A minibinder for the association domain of a fungal CaMKII-like protein

The surface covered by this binder consists of a loop and the helix that follows it. The loop offers backbone groups for hydrogen bonding, while the helix presents three phenylalanines and a leucine among polar and acidic neighbors. The target is a calcium/calmodulin-dependent protein kinase II (CaMKII) association-domain protein from Powellomycetaceae, and the binder is a helical miniprotein of 72 residues.

Target sequence: MPPLPSIFTDTKTEKVLIDLTAQLLQSIAHGDWDTYARLCSHDVTAFEPEAGEHQVQGLDFHKFFFDLDKSQSSPPPPYEDSTTGVSPALPPPTTTLVSPHVRFLSSDRTSALITYVRLVQRATPTGGVTIKNSQETRVWEWEKKDSAWKCVHVHRSNVNVPVPAVVQPAKKCPCKAKL

Starting binder: MSPPTFNEAARRLVELAKNPKVLQLFVDLYYSPFDDEEIREALEEFFEENGFDDPEDLDILFFFVVILKRRR

Here is the predicted structure of the unmutated complex.
Amino acid sequence: MPPLPSIFTDTKTEKVLIDLTAQLLQSIAHGDWDTYARLCSHDVTAFEPEAGEHQVQGLDFHKFFFDLDKSQSSPPPPYEDSTTGVSPALPPPTTTLVSPHVRFLSSDRTSALITYVRLVQRATPTGGVTIKNSQETRVWEWEKKDSAWKCVHVHRSNVNVPVPAVVQPAKKCPCKAKL
Amino acid sequence: MSPPTFNEAARRLVELAKNPKVLQLFVDLYYSPFDDEEIREALEEFFEENGFDDPEDLDILFFFVVILKRRR
């Protein structure tokens, strides 16, 4: 196996991988399928919360999500008078790559693990902001054929699944029975 | 006869969604407040109205609408 050129230092390659991961996350935020697909191996594997217990293989399911997000801009507004029936397009979400850490998995630095928290901030139609994060692990491999790094695996966990903070007991209201 | 694996079903879903009416129905159901029974009924009605008759395709669409709504 030929070594990578000696001009790559640990610090430079780490910065490249952080930048590529940021570009990949930005492609998701902006619905940029061409960039996303270019950064991924054709046989990428993924654990995504959207697939439940299943490992996703290849890019087909990822493409469907990009198409689904493009179609979201057309849900009919709630029925109302004509002056409030037109919703302005919401901006794309803001994505932040938090606390990235890169570890090389091979001595020739052609395989690497990056771990981080992905923070996603979305505007809502009511003027608020939702904040979701996920812990993410990606594996990047240098693909000699394309002379490019490719994401070959992602594991994403979702830590902001809504769970009621306190389960309130269902109590009958006694005010209806006081007569 | 084996049901499709997750990835076989995902590939079929992508193919089905090339039809804009199917994709729009999926989007409408995904963002709807419908429960599972209402989703199945809507899919059955759509299939009948539009001449789709493959029960596996209906099962695939139902599976993905439900699984994705739960993860929203």
């Amino acid at each position: 196996m030929p070594p990578l050129p000696s001009i790559f230092t640990d610090t430079k390659t780490e910065k490249v991988l952080i930048d590529l991961t940021a570009q990949l996350l930005q492609s998701i935020a902006h619905g940029d399928w061409d960039t996303y697909a270019r950064l991924c191996s054709h046989d990428v594997t993924a654990f995504e919360p959207e697939a439940g217990e299943h490992q996703v293989q290849g890019l087909d399911f990822h493409k469907f999500f990009f198409d689904l997000d493009k179609s979201q801009s057309s849900p009919p507004p709630p029925y109302e008078d004509s002056t409030t029936g037109v919703s302005p397009a919401l901006p794309p979400p803001t994505t932040t790559l938090v606390s990235p850490h890169v570890r090389f998995l091979s001595s020739d630095r052609t395989s690497a693990l990056i771990t981080y928290v992905r923070l996603v901030q979305r505007a809502t139609p009511t003027g608020g902001v939702t904040i979701k994060n996920s812990q993410e692990t990606r594996v990047w491999e240098w693909e000699k054929k394309d002379s490019a790094w490719k994401c070959v695996h992602v594991h994403r966990s979702n830590v902001n699944v809504p769970v009621p903070a306190v389960v309130q007991p269902a109590k009958k209201c006694p005010c209806k029975a006081k007569l | 006869m084996s049901p499709p694996t997750f990835n076989e079903a995902a590939r079929r879903l992508v193919e089905l969604a090339k039809n804009p009416k199917v994709l729009q129905l999926f989007v409408d159901l995904y963002y709807s407040p419908f429960d599972d029974e209402e989703i199945r009924e809507a899919l059955e009605e759509f299939f009948e109205e539009n001449g789709f008759d493959d029960p596996e395709d209906l099962d695939i669409l139902f599976f993905f609408v439900v699984i994705l709504k739960r993860r929203r």

The structures and the effects on binding described here all come from computation, not from measurement.

In the starting model, helix 1 of the binder lays Phe6 and Ala10 against target Phe61, while binder Asn7 hydrogen-bonds to the loop. Helix 2 follows the target helix from Phe64 to Gln72, and helix 4 reaches target Pro49, Glu50, Phe61 and Phe65. Both chains have a Phe64 and a Leu68. Every mutation is in the binder, and each design is made from and compared with the template, the best design up to that point.

1. Ala17, which rests against target Phe64 from helix 1, is mutated to Leu. The design is disfavored by the calculation. No reliable binding geometry emerges, so the leucine's contacts are unknown, but a branched side chain may need more room than the aromatic ring leaves.

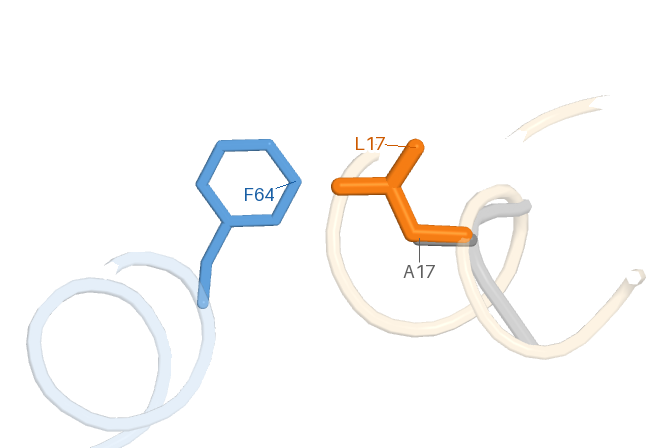
Ala17 to Leu beside target Phe64, overlaid on the earlier pose, with the old side chain gray, the new one orange and the target blue. Dashes in these pictures mark polar contacts in a single prediction; the discussion ignores those that don't recur across predictions.

2. Arg70 of helix 4, which has no persistent contact with the target, becomes Phe. The mutation is predicted to be tolerated, with no real gain, and the template is kept. The binder shifts and its Leu68 meets target Phe64, but the new ring finds no steady partner, which may explain the indifference.

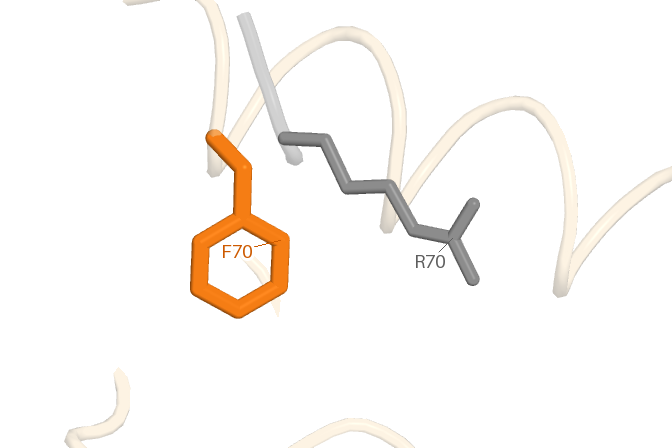
Arg70 to Phe, with no target residue near enough to draw.

3. Binder Leu68, lying against target Glu50 and Phe65, is changed to Arg. This is expected to reduce affinity, and the binder can no longer be placed with confidence. Although arginine could in principle pair with the glutamate, bringing a charge to the edge of the aromatic patch probably costs more than such a pair would return.

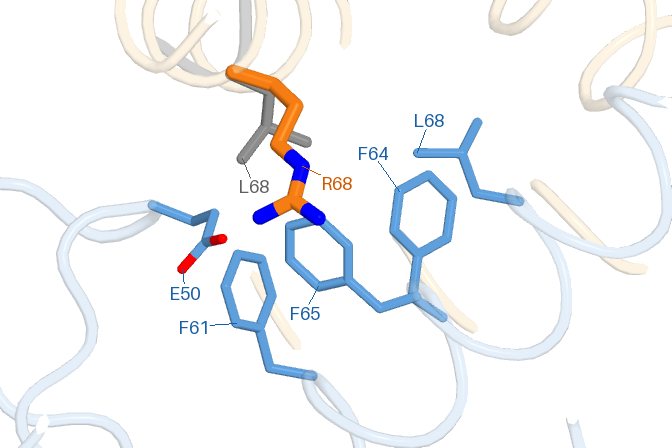
Binder Leu68 to Arg, overlaid on the earlier pose, among target Glu50, Phe61, Phe64, Phe65 and Leu68.

4. Tyr30 of helix 2, in contact with target Leu68, is mutated to Leu. The calculation favors this design, and it becomes the template. The new leucine only grazes target Leu68, while binder Asn7 gains a contact with target Val56. Removing the bulky ring may let the binder settle better against the loop at the other end of the site.

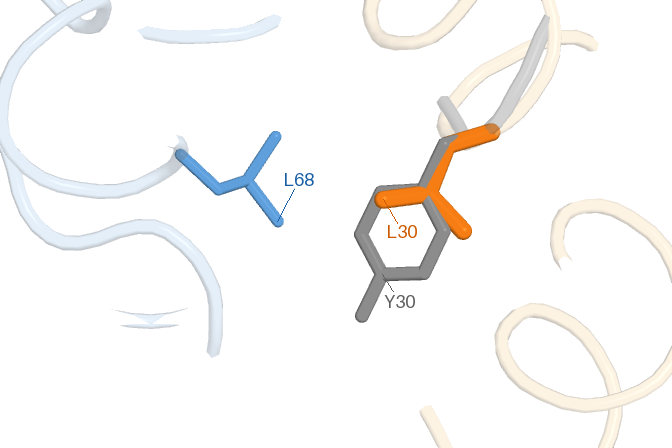
Tyr30 to Leu near target Leu68, with the old binder overlaid on the new pose.

5. Asn7 to Gln lengthens a side chain that hydrogen-bonds to the backbone of target Gln55 and Gln57 and touches Val56 and Gln57. The mutation is predicted to be damaging, and it yields no dependable model of the complex. Backbone partners have little freedom to move, so an extra methylene plausibly makes the amide harder to position.

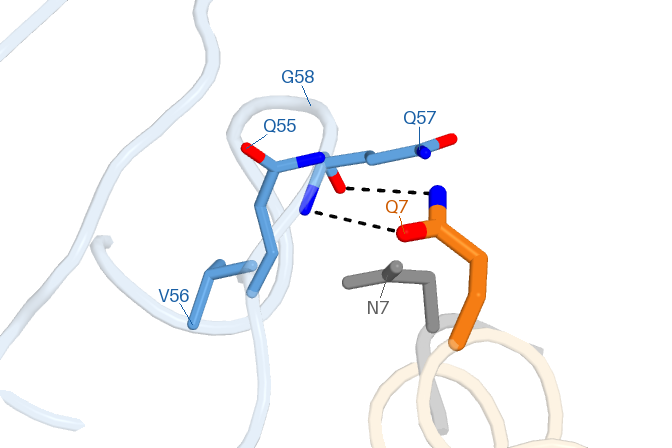
Asn7 to Gln beside target Gln55, Val56, Gln57 and Gly58.

6. Two mutations are made in helix 2, Leu23 to Ile and Val27 to Ala. The leucine touches target Ser71, and the valine brushes target Leu68, Ser71 and Gln72. The pair is expected to enhance affinity greatly, and both enter the template. In a shifted pose, Ile23 spreads across target Asp67, Leu68 and Ser71, Ala27 sits against target Gln72, and Asn7 gives up target Val56. The two helices appear to fit more closely, though the credit cannot be divided between the mutations.

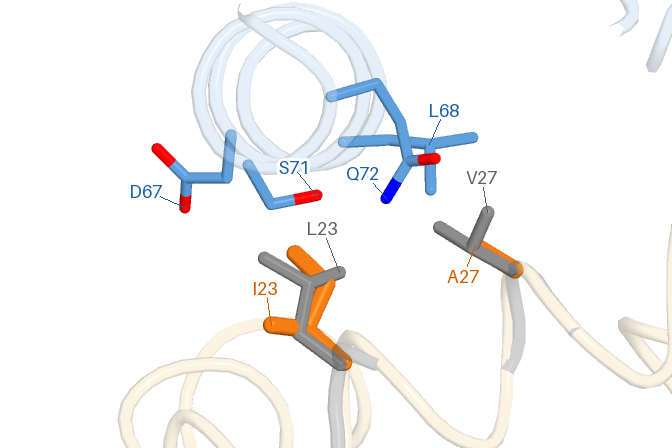
Leu23 to Ile and Val27 to Ala facing target Asp67, Leu68, Ser71 and Gln72.

7. Glu45 to Leu is combined with Arg71 to Leu. The glutamate, in helix 3, has a marginal contact with target Lys176; the arginine lies along target Pro49 and Glu50 and hydrogen-bonds to the proline's backbone. The calculation strongly disfavors the design. The binder moves, Leu45 has no stable partner, and Leu71 keeps the packing without the hydrogen bond. Losing that bond and a positive charge near a glutamate is a plausible cause, but neither mutation is tested alone.

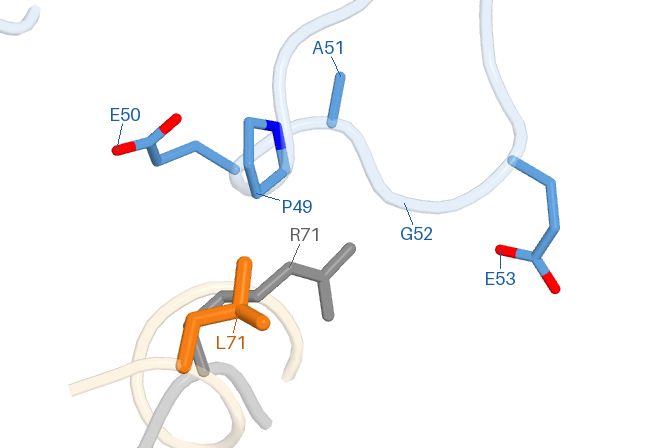
Arg71 to Leu against the target loop from Pro49 to Glu53.

8. Val14 becomes Ala and binder Phe64 becomes Ile. The valine touches target Asp60, Lys63 and Phe64, and the phenylalanine meets target Phe61. Together they are predicted to be severely damaging. In the altered pose Ala14 scarcely reaches target Asp60 and Ile64 has no lasting contact, although Arg71 picks up target Gly52. Either the lost aromatic pairing or the thinner packing of helix 1 could be responsible.

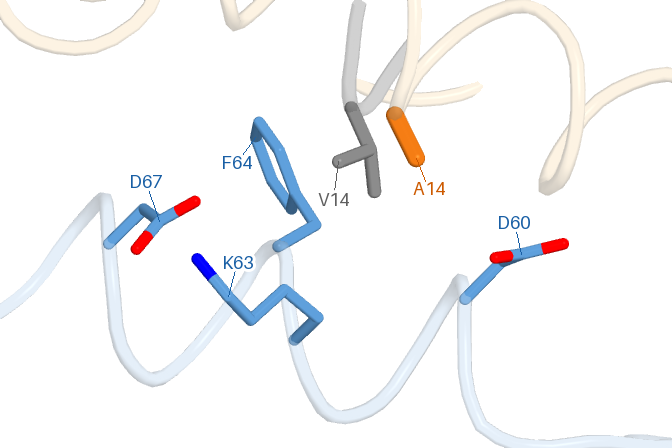
Val14 to Ala near target Asp60, Lys63, Phe64 and Asp67.

9. Val14, still against target Asp60, Lys63 and Phe64, is mutated to Trp. A large reduction in affinity is expected. The indole retains the aspartate and lysine contacts but misses the phenylalanine, and the binder is displaced. So large a group probably props helix 1 away from the hydrophobic surface.

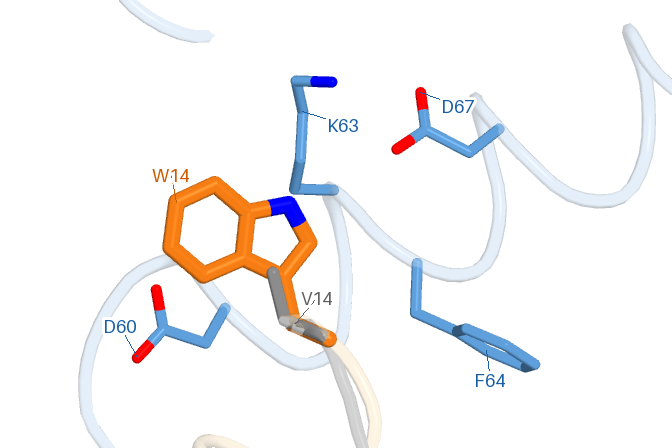
Val14 to Trp with target Asp60, Lys63, Phe64 and Asp67.

10. Ala17, next to target Phe64, is changed to Met. The design is strongly disfavored by the calculation. Methionine reaches both Phe64 and Leu68 of the target, but the pose changes: target Val56 passes from binder Phe6 to Asn7, and binder Leu68 meets target Phe64. Taken with the leucine of design 1, this suggests a space that suits only a small residue.

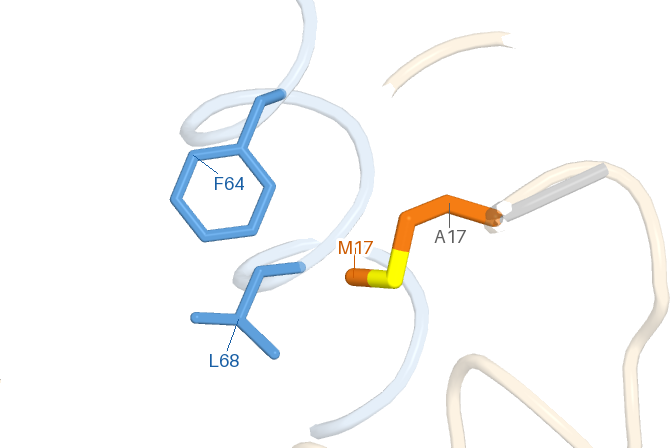
Ala17 to Met beside target Phe64 and Leu68.

11. Leu25 of helix 2, which makes no regular contact with the target, becomes Val. This is predicted to be highly damaging. Valine also stays out of the interface, yet the binder moves and its Arg11 loses a salt bridge to target Asp60. Direct contacts at position 25 offer no explanation; valine's lower helix propensity or smaller volume may disturb the binder's own fold.

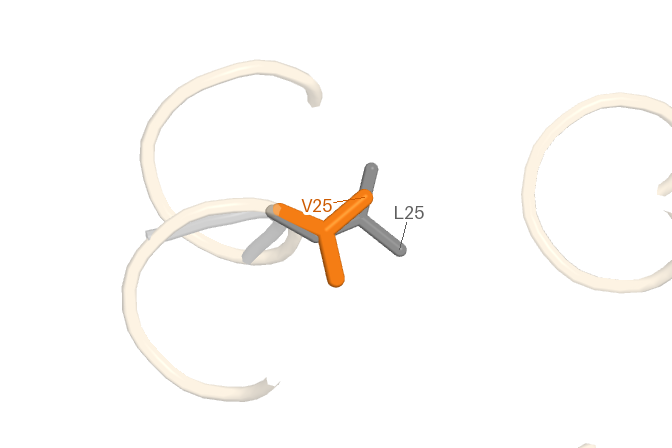
Leu25 to Val, with no target residue within drawing range.

12. Phe26 to Leu is paired with Arg71 to His. The phenylalanine touches target Phe64, while the arginine contacts target Pro49 and Glu50 and bonds to the proline's backbone. The design is expected to reduce affinity sharply. Both replacements keep these interactions, and in a new pose His71, Pro3 and Pro4 reach target Val161, Val166 and Val167, respectively. However, helix 1 loses packing against target Val56, Gln57 and Phe64. The peripheral gains apparently fail to repay the central losses, whichever mutation causes them.

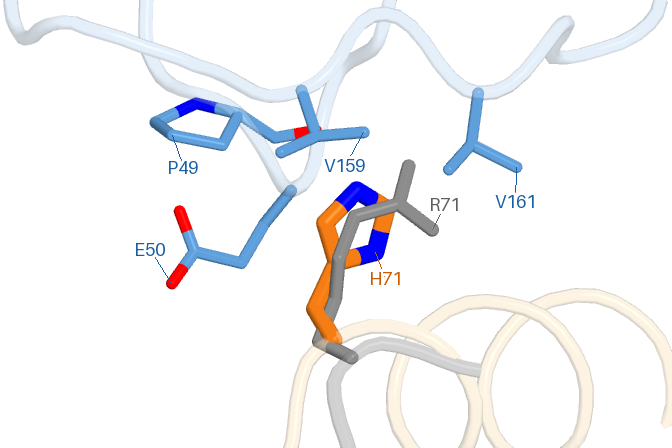
Arg71 to His with target Pro49, Glu50, Val159 and Val161.

13. Glu45, just within reach of target Lys176, becomes Asp, and binder Leu68, against target Glu50 and Phe65, becomes Phe. The calculation heavily disfavors the combination. Asp45 has no steady contact, whereas the new ring adds target Phe61 and Phe64. The binder shifts, touching target Val163 and Val167, but its Phe6 leaves target Val56 and Phe61, and Arg11 loses packing with target Asp60. The ring may crowd helix 1 off the patch, although its effect is not isolated.

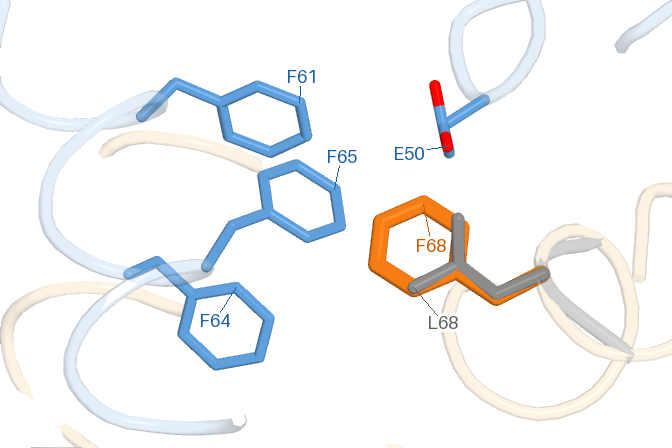
Binder Leu68 to Phe among target Glu50, Phe61, Phe64 and Phe65.

14. Ile67 of helix 4, which touches target Ala51, is mutated to Phe. The mutation is predicted to be advantageous and joins the template. The ring covers target His54 as well as Ala51. As the pose adjusts, Arg71 gains target Gly52, and Asn7 takes over target Val56 from Phe6. A broad, flat side chain seems to cover this part of the loop better than a branched one.

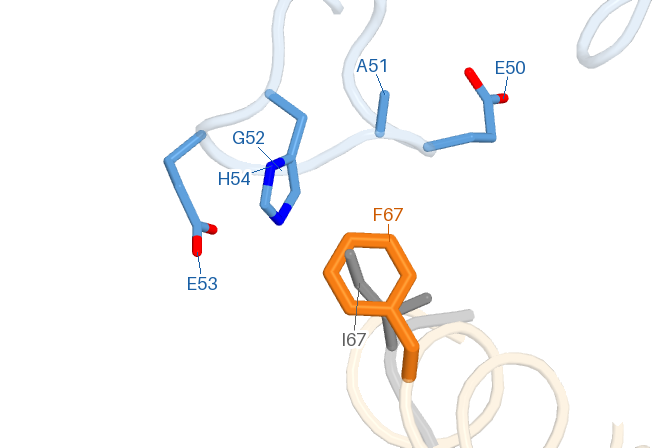
Ile67 to Phe against the target loop from Glu50 to His54.

15. Asn7 to Gln is made on the new template, where asparagine again bonds to the backbone of target Gln55 and Gln57 and touches Val56 and Gln57. Affinity is expected to fall steeply. Glutamine keeps both hydrogen bonds and loses only the valine contact, a small change for so large an effect. The longer chain may have to adopt a strained or restricted conformation to reach the same partners.

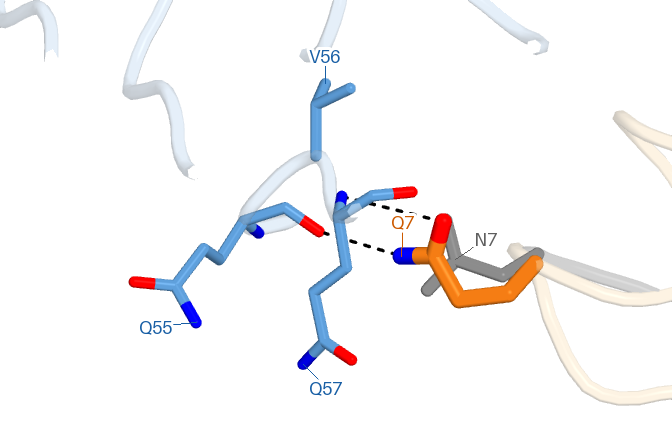
Asn7 to Gln with target Gln55, Val56 and Gln57.

16. Phe6, set among target Ala51, His54 and Phe61, is changed to Leu. The design is strongly disfavored by the calculation. Leucine holds the histidine and phenylalanine but loses the alanine, and the binder moves. The full aromatic ring is probably needed to span the gap between the target's loop and helix.

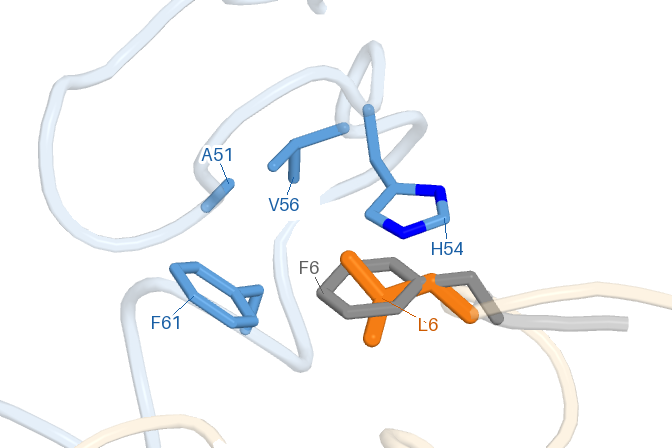
Phe6 to Leu among target Ala51, His54, Val56 and Phe61.

17. Ala27, against target Gln72, becomes Thr. This is predicted to be very damaging. Threonine keeps that contact and adds a hydrogen bond to target Ser71, while binder Tyr31 bonds to and touches target Gln72, so the contacts do not explain the loss. Exposed hydrogen bonds often gain little over those with water, and a beta-branched residue, like the original valine, may suit this helical position poorly.

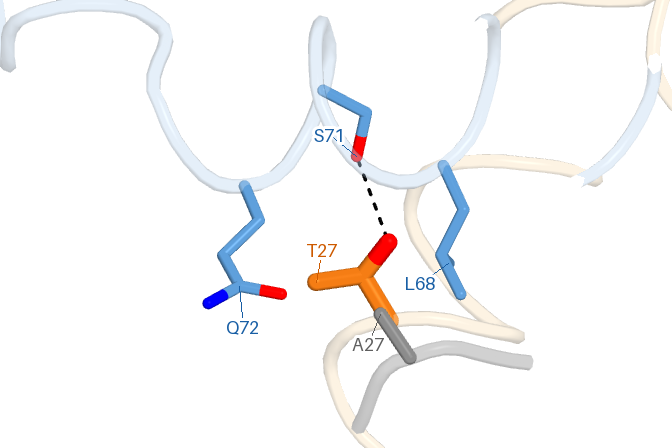
Ala27 to Thr facing target Leu68, Ser71 and Gln72.

18. Val14, in contact with target Asp60, Lys63 and Phe64, is mutated to Ala, now without a second mutation. The change is expected to enhance affinity and is adopted. Alanine touches only the aspartate, but binder Ile23 gains target Phe64 and Tyr31 gains target Gln72. A smaller residue may allow closer seating, consistent with the result for tryptophan. This also points to binder Phe64 to Ile as the likelier liability in design 8, although that template lacks Phe67.

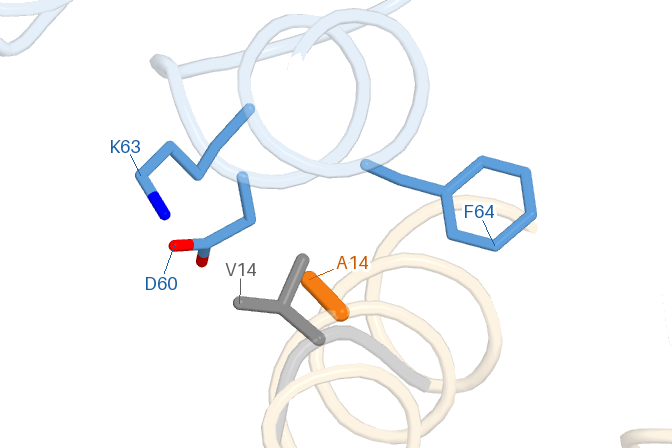
Val14 to Ala beside target Asp60, Lys63 and Phe64.

Design 18 is the best overall. It carries Val14 to Ala, Leu23 to Ile, Val27 to Ala, Tyr30 to Leu and Ile67 to Phe. The calculation favors it over the starting binder by a wide margin, and its interface is predicted with confidence.

Final binder: MSPPTFNEAARRLAELAKNPKVIQLFADLLYSPFDDEEIREALEEFFEENGFDDPEDLDILFFFVVFLKRRR

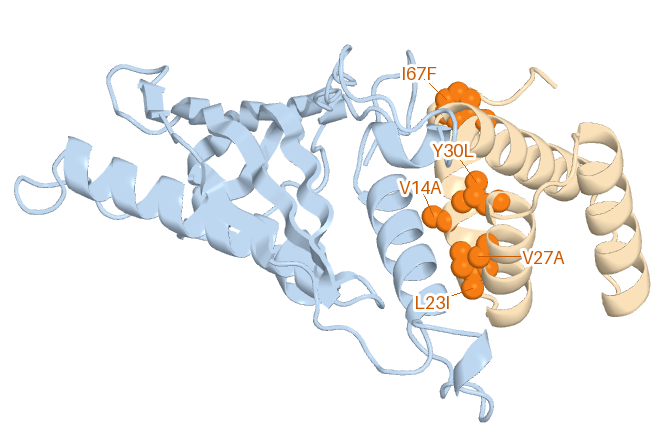
The final complex, with the target pale blue, the binder pale orange and the mutated side chains as orange spheres.

On this target, the predictions favor a close hydrophobic cover for the three phenylalanines. Binder Phe6, Ala10 and Phe64 surround target Phe61; binder Leu13, Ala17, Ile23 and Phe26 surround target Phe64; and binder Leu68 meets target Phe65. Along the loop, they favor aromatic rings at binder positions 6 and 67, over target Ala51 and His54, and the short amide of Asn7 for the backbone hydrogen bonds. At the acidic margins, binder Arg11 forms a salt bridge with target Asp60 and Arg71 lies against target Glu50, though the case for Arg71 rests on paired mutations.

Where the helices approach each other, the predictions prefer alanine, at binder positions 14, 17 and 27. They disfavor added bulk at those positions, a longer amide at 7, a positive charge at 68 and valine in place of Leu25, outside the interface. Extra contacts alone are a poor guide: the favored designs appear to be those that let the binder sit close to both the loop and the aromatic patch.